The target is a lectin from Triparma.

Target sequence: MAFDPALIELKWENHSENDEGDFDSYRTSIITYNSKEIWRHSTSSHSNIGGAWGSEHTAVLSADKKLVLLTVVAVSGDVSTGRVTTAQDTKTINIEKLTLAN

Starting binder: GFEVFFRPGPNYWHVRLVLDDDDPEKRALFRQAARELRERFGLEVEEDDGEAEFDVPFRQFADVLLLLAEYYRRLQ

All structures and outcomes here were computed rather than measured, with each effect judged by comparing predicted interfaces.

## Candidate 1: F61K + L65Y

The complex bearing F61K + L65Y was predicted to be far looser than that of the starting design, which remained the reference. From the binder's second helix, F61 had rested on target A52 and V75, and L65 on target G77 and V84. The mutant could not be placed reliably. This small-residue, largely nonpolar surface may have rejected the charge, the extra bulk or both.

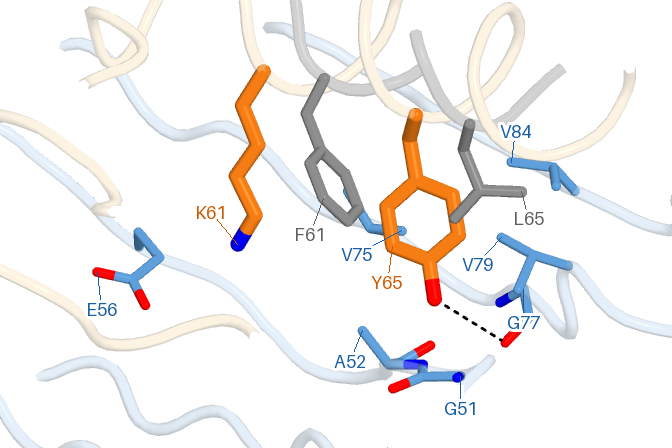
F61K + L65Y near target A52, V75, G77 and V84, with old side chains gray, new ones orange and target residues blue. These views use one predicted model apiece and draw its polar contacts as dashes; the text goes by what most predictions agree on, which may be fewer bonds.

## Candidate 2: R7E + Y12R

Versus the reference, R7E + Y12R was predicted to bind better, and both mutations were carried forward. Binder position 7, in the first strand, lay against target F23 before and after its charge was reversed. In the binder's loop, Y12 had made no lasting contact, whereas R12 grazed target E56. Attraction between these opposite charges may have helped, but so marginal a contact hardly explained the gain.

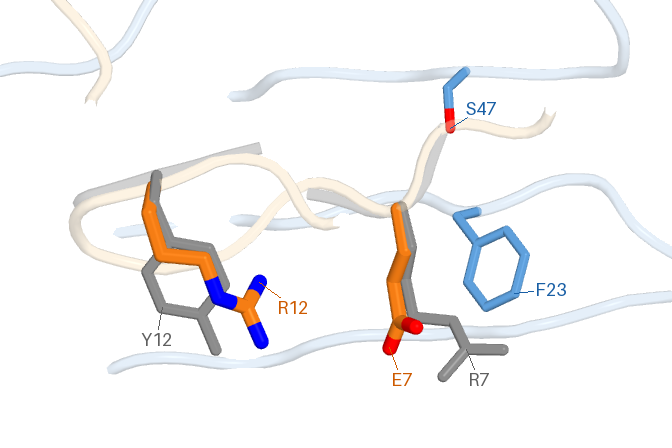
R7E + Y12R, with target F23 and S47.

## Candidate 3: F5N + F61Y

With F5N + F61Y in place, the binder was expected to fall far short of the reference. In the first strand, F5 had covered target I49, which the smaller, polar asparagine scarcely reached. On the helix, Y61 kept target V75 but exchanged A52 for E56, and binder F6 lost target A52 as well. Poorer hydrophobic packing at either site could have been responsible.

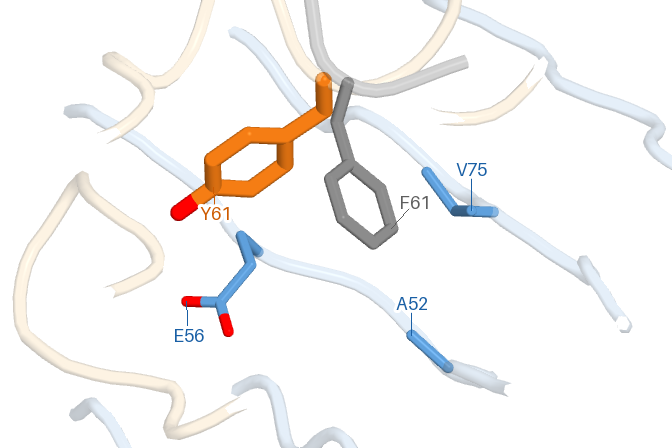
F61Y beside target A52, E56 and V75.

## Candidate 4: R59H + L68Y

The modelled complex with R59H + L68Y came out much weaker than the reference. Both positions lay on the second helix, where R59 had no stable partner and L68 only brushed target V79. No dependable binding mode emerged for the mutant, and these sparse contacts did not explain the loss.

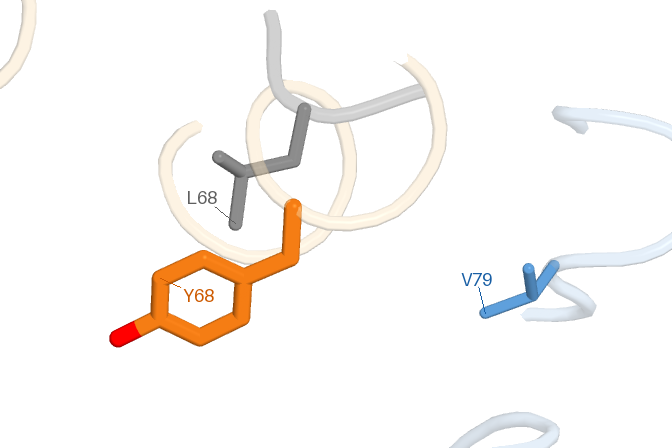
L68Y next to target V79.

## Candidate 5: A62D + Y72A

Against the reference, A62D + Y72A bound far worse in the prediction. On the second helix, A62 had touched target T86, and the Y72 ring had lain over target V79 and S80. The mutant's position was uncertain, but a carboxylate in a snug site and the removal of an aromatic cover were both plausible costs.

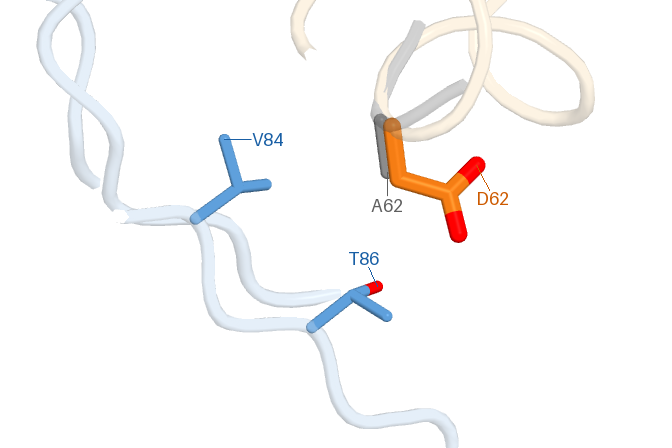
A62D laid onto the reference pose, near target V84 and T86.

## Candidate 6: R12N + L68Y

Carrying R12N + L68Y, the binder was predicted to underperform the reference badly. Loop residue R12 and helix residue L68 had only skimmed target E56 and V79, respectively, and the mutant found no convincing pose. This second loss involving L68Y cast suspicion on a bulky ring there, although it was never tested alone.

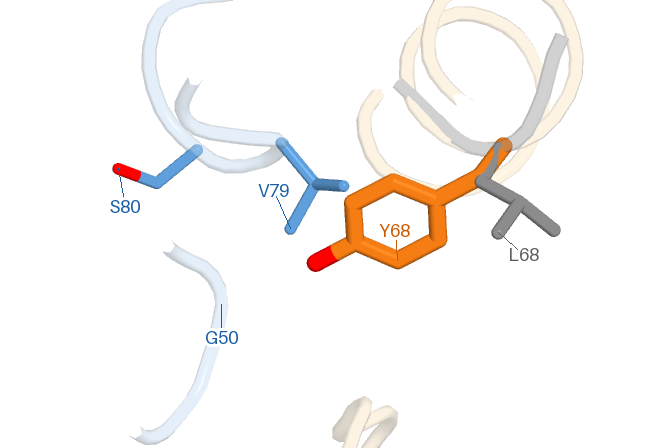
L68Y superimposed on the reference pose, with target G50, V79 and S80.

## Candidate 7: W13F + F58Y

The complex with W13F + F58Y was predicted to be far tighter, and this candidate became the reference. In the second strand, F13 kept tryptophan's contacts with target S45, A52 and V75 using a smaller ring. On the helix, Y58 retained target E56 and V73, added S55 and V75, and hydrogen-bonded to S45.

Other binder residues also gained contacts: P10 with target R27, R59 with target V73, and F61 with target S76. The smaller ring at 13 may have made room for the new hydroxyl to reach the serine, but the two contributions could not be separated.

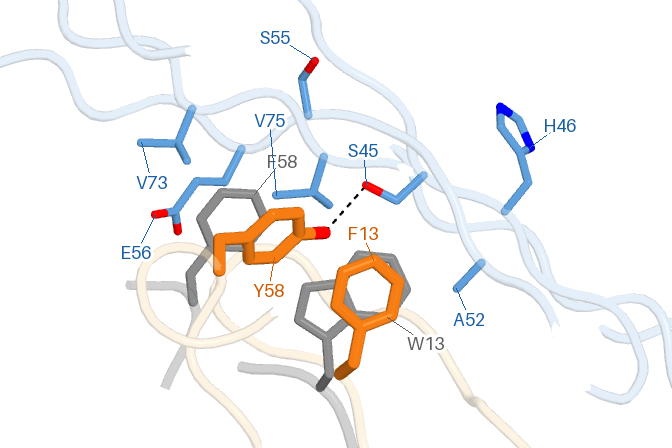
W13F + F58Y among target S45, A52, S55, E56, V73 and V75.

## Candidate 8: V4I + F61K

Relative to the new reference, V4I + F61K had far worse predicted binding. In the first strand, V4 had made a backbone-to-backbone hydrogen bond with target G50 and leaned on V79. Binder F61 had spread across target A52, V75, S76 and G77. No reliable pose remained; lysine again seemed a poor substitute for a flat ring on an uncharged patch.

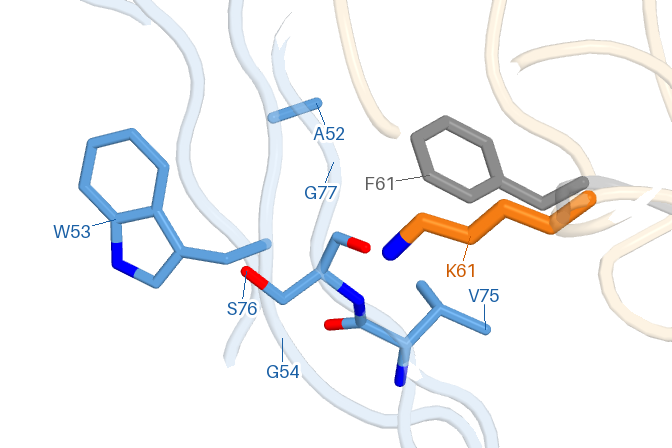
F61K laid onto the reference pose, by target A52, V75, S76 and G77.

## Candidate 9: F6Y + R59P

With F6Y + R59P, the modelled binder trailed the reference by a wide margin. Strand residue Y6 preserved the backbone hydrogen bond to target S47 but lost G50 and V79. Binder R59 had by now been lying against target V73 and hydrogen-bonding to Q88, and proline did neither. Lacking a backbone NH, it may also have disturbed the helix.

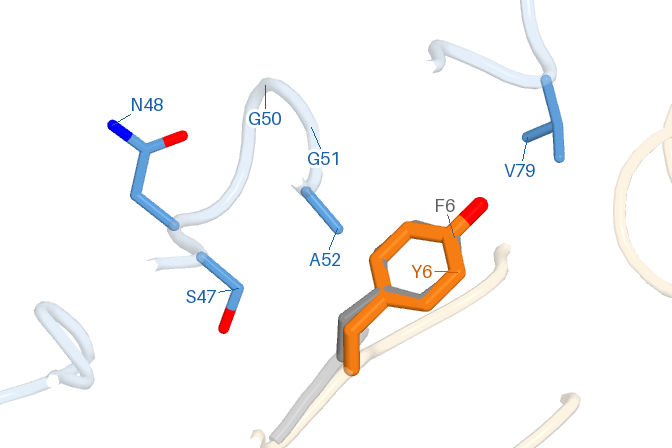
F6Y with target S47, G50, G51, A52 and V79.

## Candidate 10: R59Y + Y72F

R59Y + Y72F gave a complex predicted to be looser than the reference. On the helix, F72 still covered target V79 and S80 without the hydroxyl, whereas Y59 gave up arginine's contacts with target V73 and Q88. Binder P10 also came away from target N14 and R27. The contacts pointed more toward position 59, without proving it.

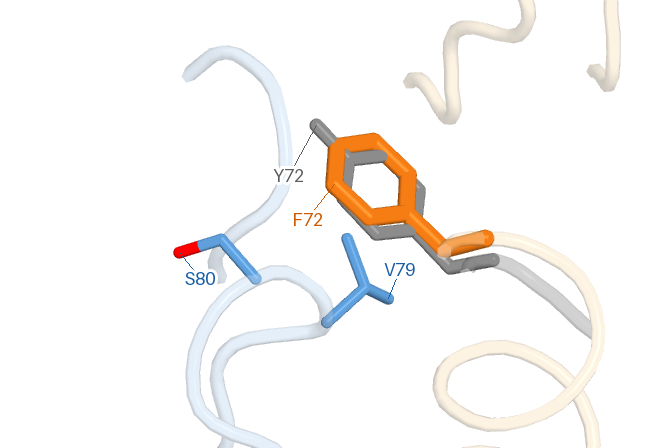
Y72F against target V79 and S80.

## Candidate 11: V4I + F13S

Compared with the reference, V4I + F13S was computed to bind far more weakly. The mutant had no trustworthy placement. Serine was probably too small and polar to fill the second-strand ring's site among target S45, A52 and V75. Isoleucine could in principle keep the backbone bond to target G50, though its extra carbon might have crowded target V79.

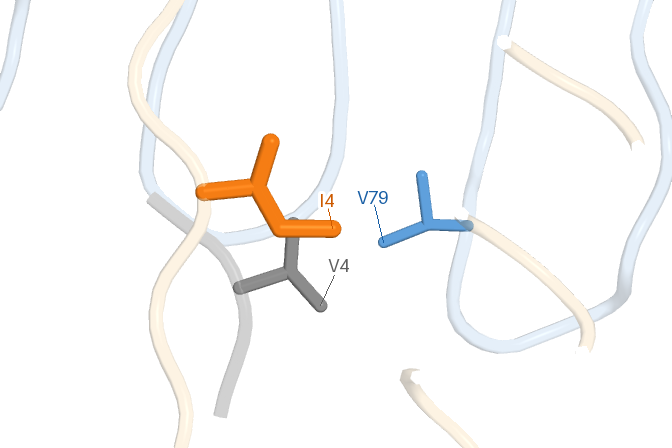
V4I beside target V79.

## Candidate 12: P8E + L65Y

The binder bearing P8E + L65Y was expected to lag far behind the reference. First-strand P8 had nestled among target F23, D24, S25, S45 and H46, while helical L65 had fitted against target G77, D78, V79 and V84. With the mutant's pose unresolved, repulsion between glutamate and target D24 and crowding by tyrosine remained only possibilities.

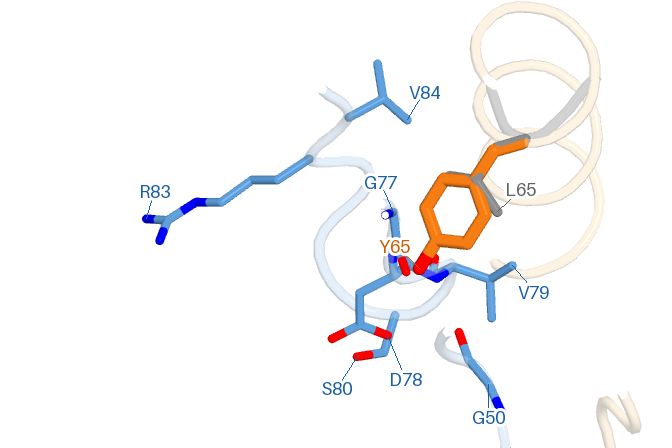
L65Y overlaid on the reference pose, among target G77, D78, V79 and V84.

## Candidate 13: F6H + L66M

The predicted complex with F6H + L66M was much looser than the reference. In the first strand, F6 had lain across target G50, G51, A52 and V79; on the helix, L66 had met target V84. The mutant could not be positioned with confidence. Glycines expose a flat stretch of backbone, which plausibly suited phenylalanine better than the more polar histidine or the earlier tyrosine.

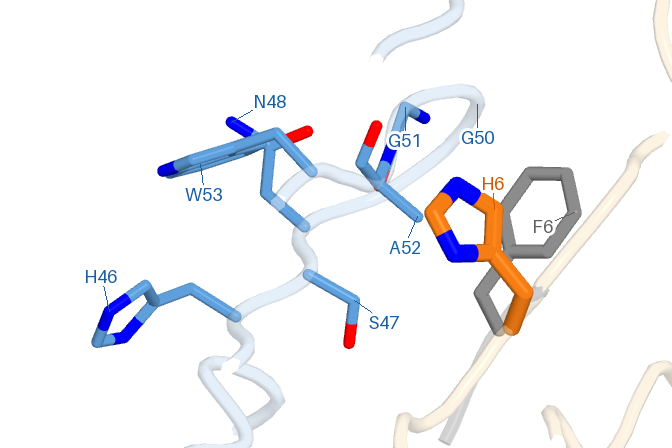
F6H laid onto the reference pose, near target S47, G50, G51 and A52.

## Candidate 14: F61T + A69M

Versus the reference, F61T + A69M was predicted to bind far worse. These helix mutations left no well-defined pose. Threonine probably could not span target A52, V75, S76 and G77 as the ring had, and methionine may have been too long for the place where alanine met target V79.

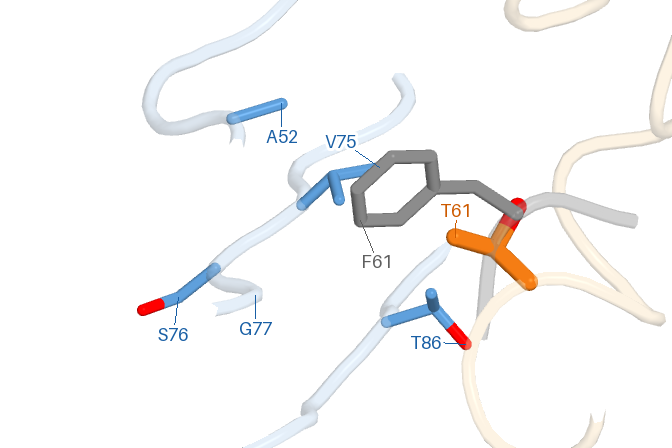
F61T with target A52, V75, S76 and G77.

## Candidate 15: P8F + F61L

With P8F + F61L in place, predicted binding dropped far below the reference. Strand residue F8 left target F23, D24, S25 and H46, keeping S45 and reaching A52, W53 and V75. On the helix, L61 held only target V75 and T86. The new ring thus took up some of F61's former partners, suggesting a rearranged interface, and binder F13 lost target S45 and V75.

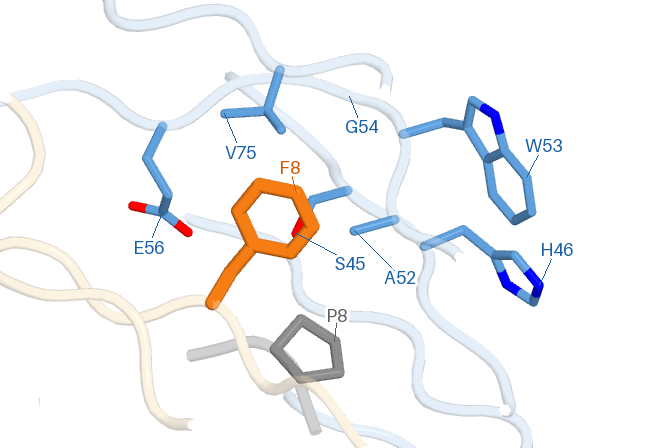
P8F near target S45, A52, W53 and V75.

## Candidate 16: F13L + F61H

The complex carrying F13L + F61H was modelled as far weaker than the reference. Second-strand L13 made no persistent contact. Helical H61 kept target V75 and hydrogen-bonded to T86 but lost A52, S76 and G77, while binder P8 slipped off target D24, S25 and H46. The new polar bond apparently could not make up for the lost packing.

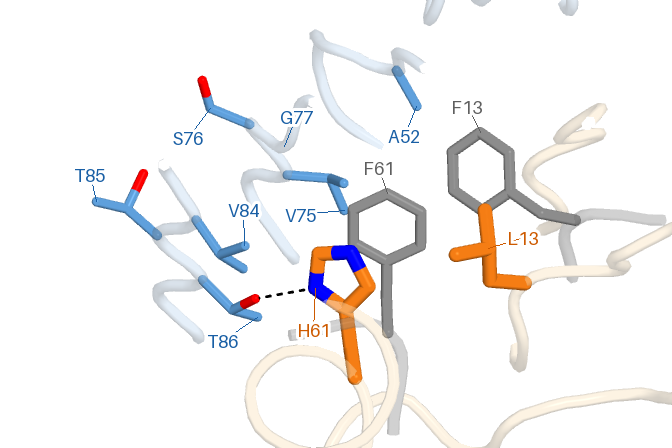
F13L + F61H with target A52, V75, S76, G77 and T86.

## Candidate 17: E3V + L65V

Against the reference, E3V + L65V bound better in the prediction, and both mutations were kept. Binder position 3 still only grazed target I49, and V65 touched the same target residues as leucine: G77, D78, V79 and V84. The contacts therefore did not explain the gain. Valine's preference for strands at 3, or its compactness at 65, might have contributed.

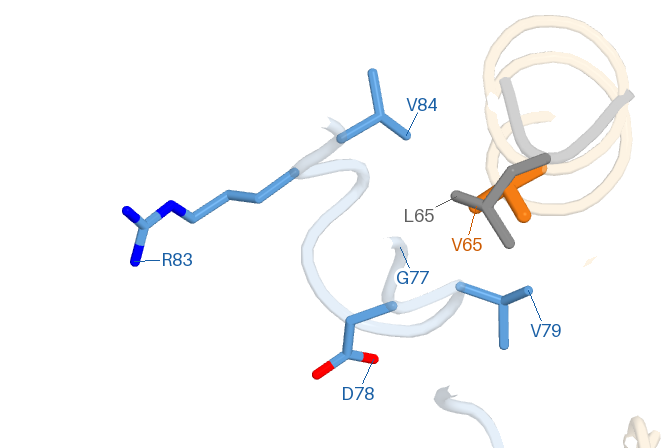
L65V against target G77, D78, V79 and V84.

## Candidate 18: L66M + L68Q

With L66M + L68Q, the binder was predicted to underperform the new reference. On the helix, M66 still met target V84, and Q68 made fuller contact with target V79, but binder P10 lost target R27. The local contacts offered no clear cause; two more flexible side chains may have supported the helix less well.

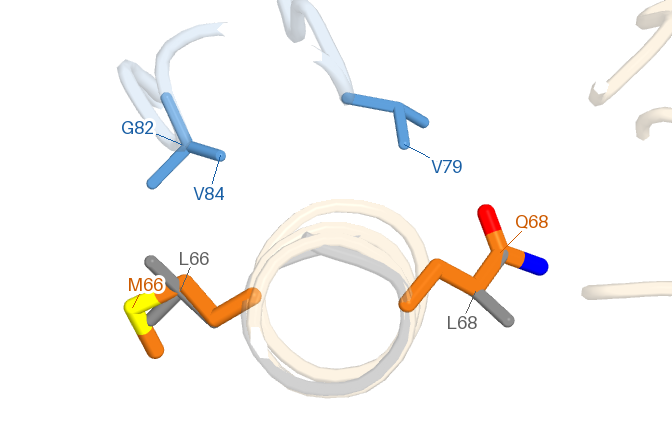
L66M + L68Q near target V79, G82 and V84.

## What the target wants

The best design was candidate 17, combining E3V + R7E + Y12R + W13F + F58Y + L65V. Its interface was confidently modelled, and it was predicted to bind far better than the start.

Final binder: GFVVFFEPGPNRFHVRLVLDDDDPEKRALFRQAARELRERFGLEVEEDDGEAEFDVPYRQFADVVLLLAEYYRRLQ

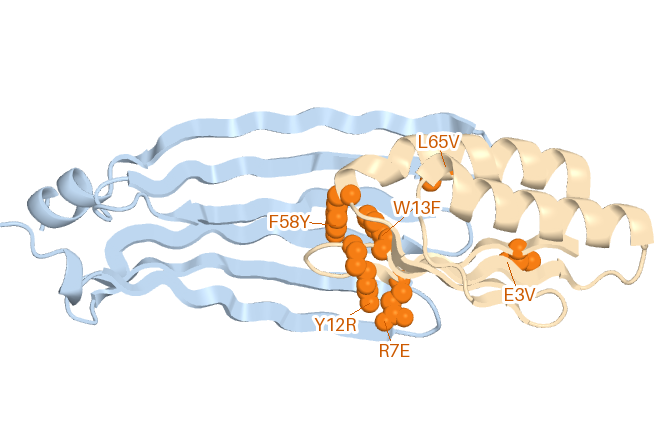
The whole final complex, with the target pale blue, the binder pale orange and side chains changed from the start as orange spheres.

The predictions favored a first strand anchored by backbone hydrogen bonds from binder V4 and F6 to target G50 and S47, with F5 covering target I49 and a compact P8 beside target F23. At the center, they favored phenylalanines at binder positions 6, 13 and 61 around target A52. Along the helix, they preferred Y58 and R59 hydrogen-bonding to target S45 and Q88, small or medium aliphatic residues at 62, 65, 66 and 69 along the patch formed by target V79 and V84, and a ring at 72.

They disfavored replacing binder F6, P8, R59 or F61, removing the ring at 13, adding charge at 62, and placing tyrosine at 65 or 68. Because mutations always came in pairs, each preference remained an inference, with phenylalanine at 61 the most repeatedly supported.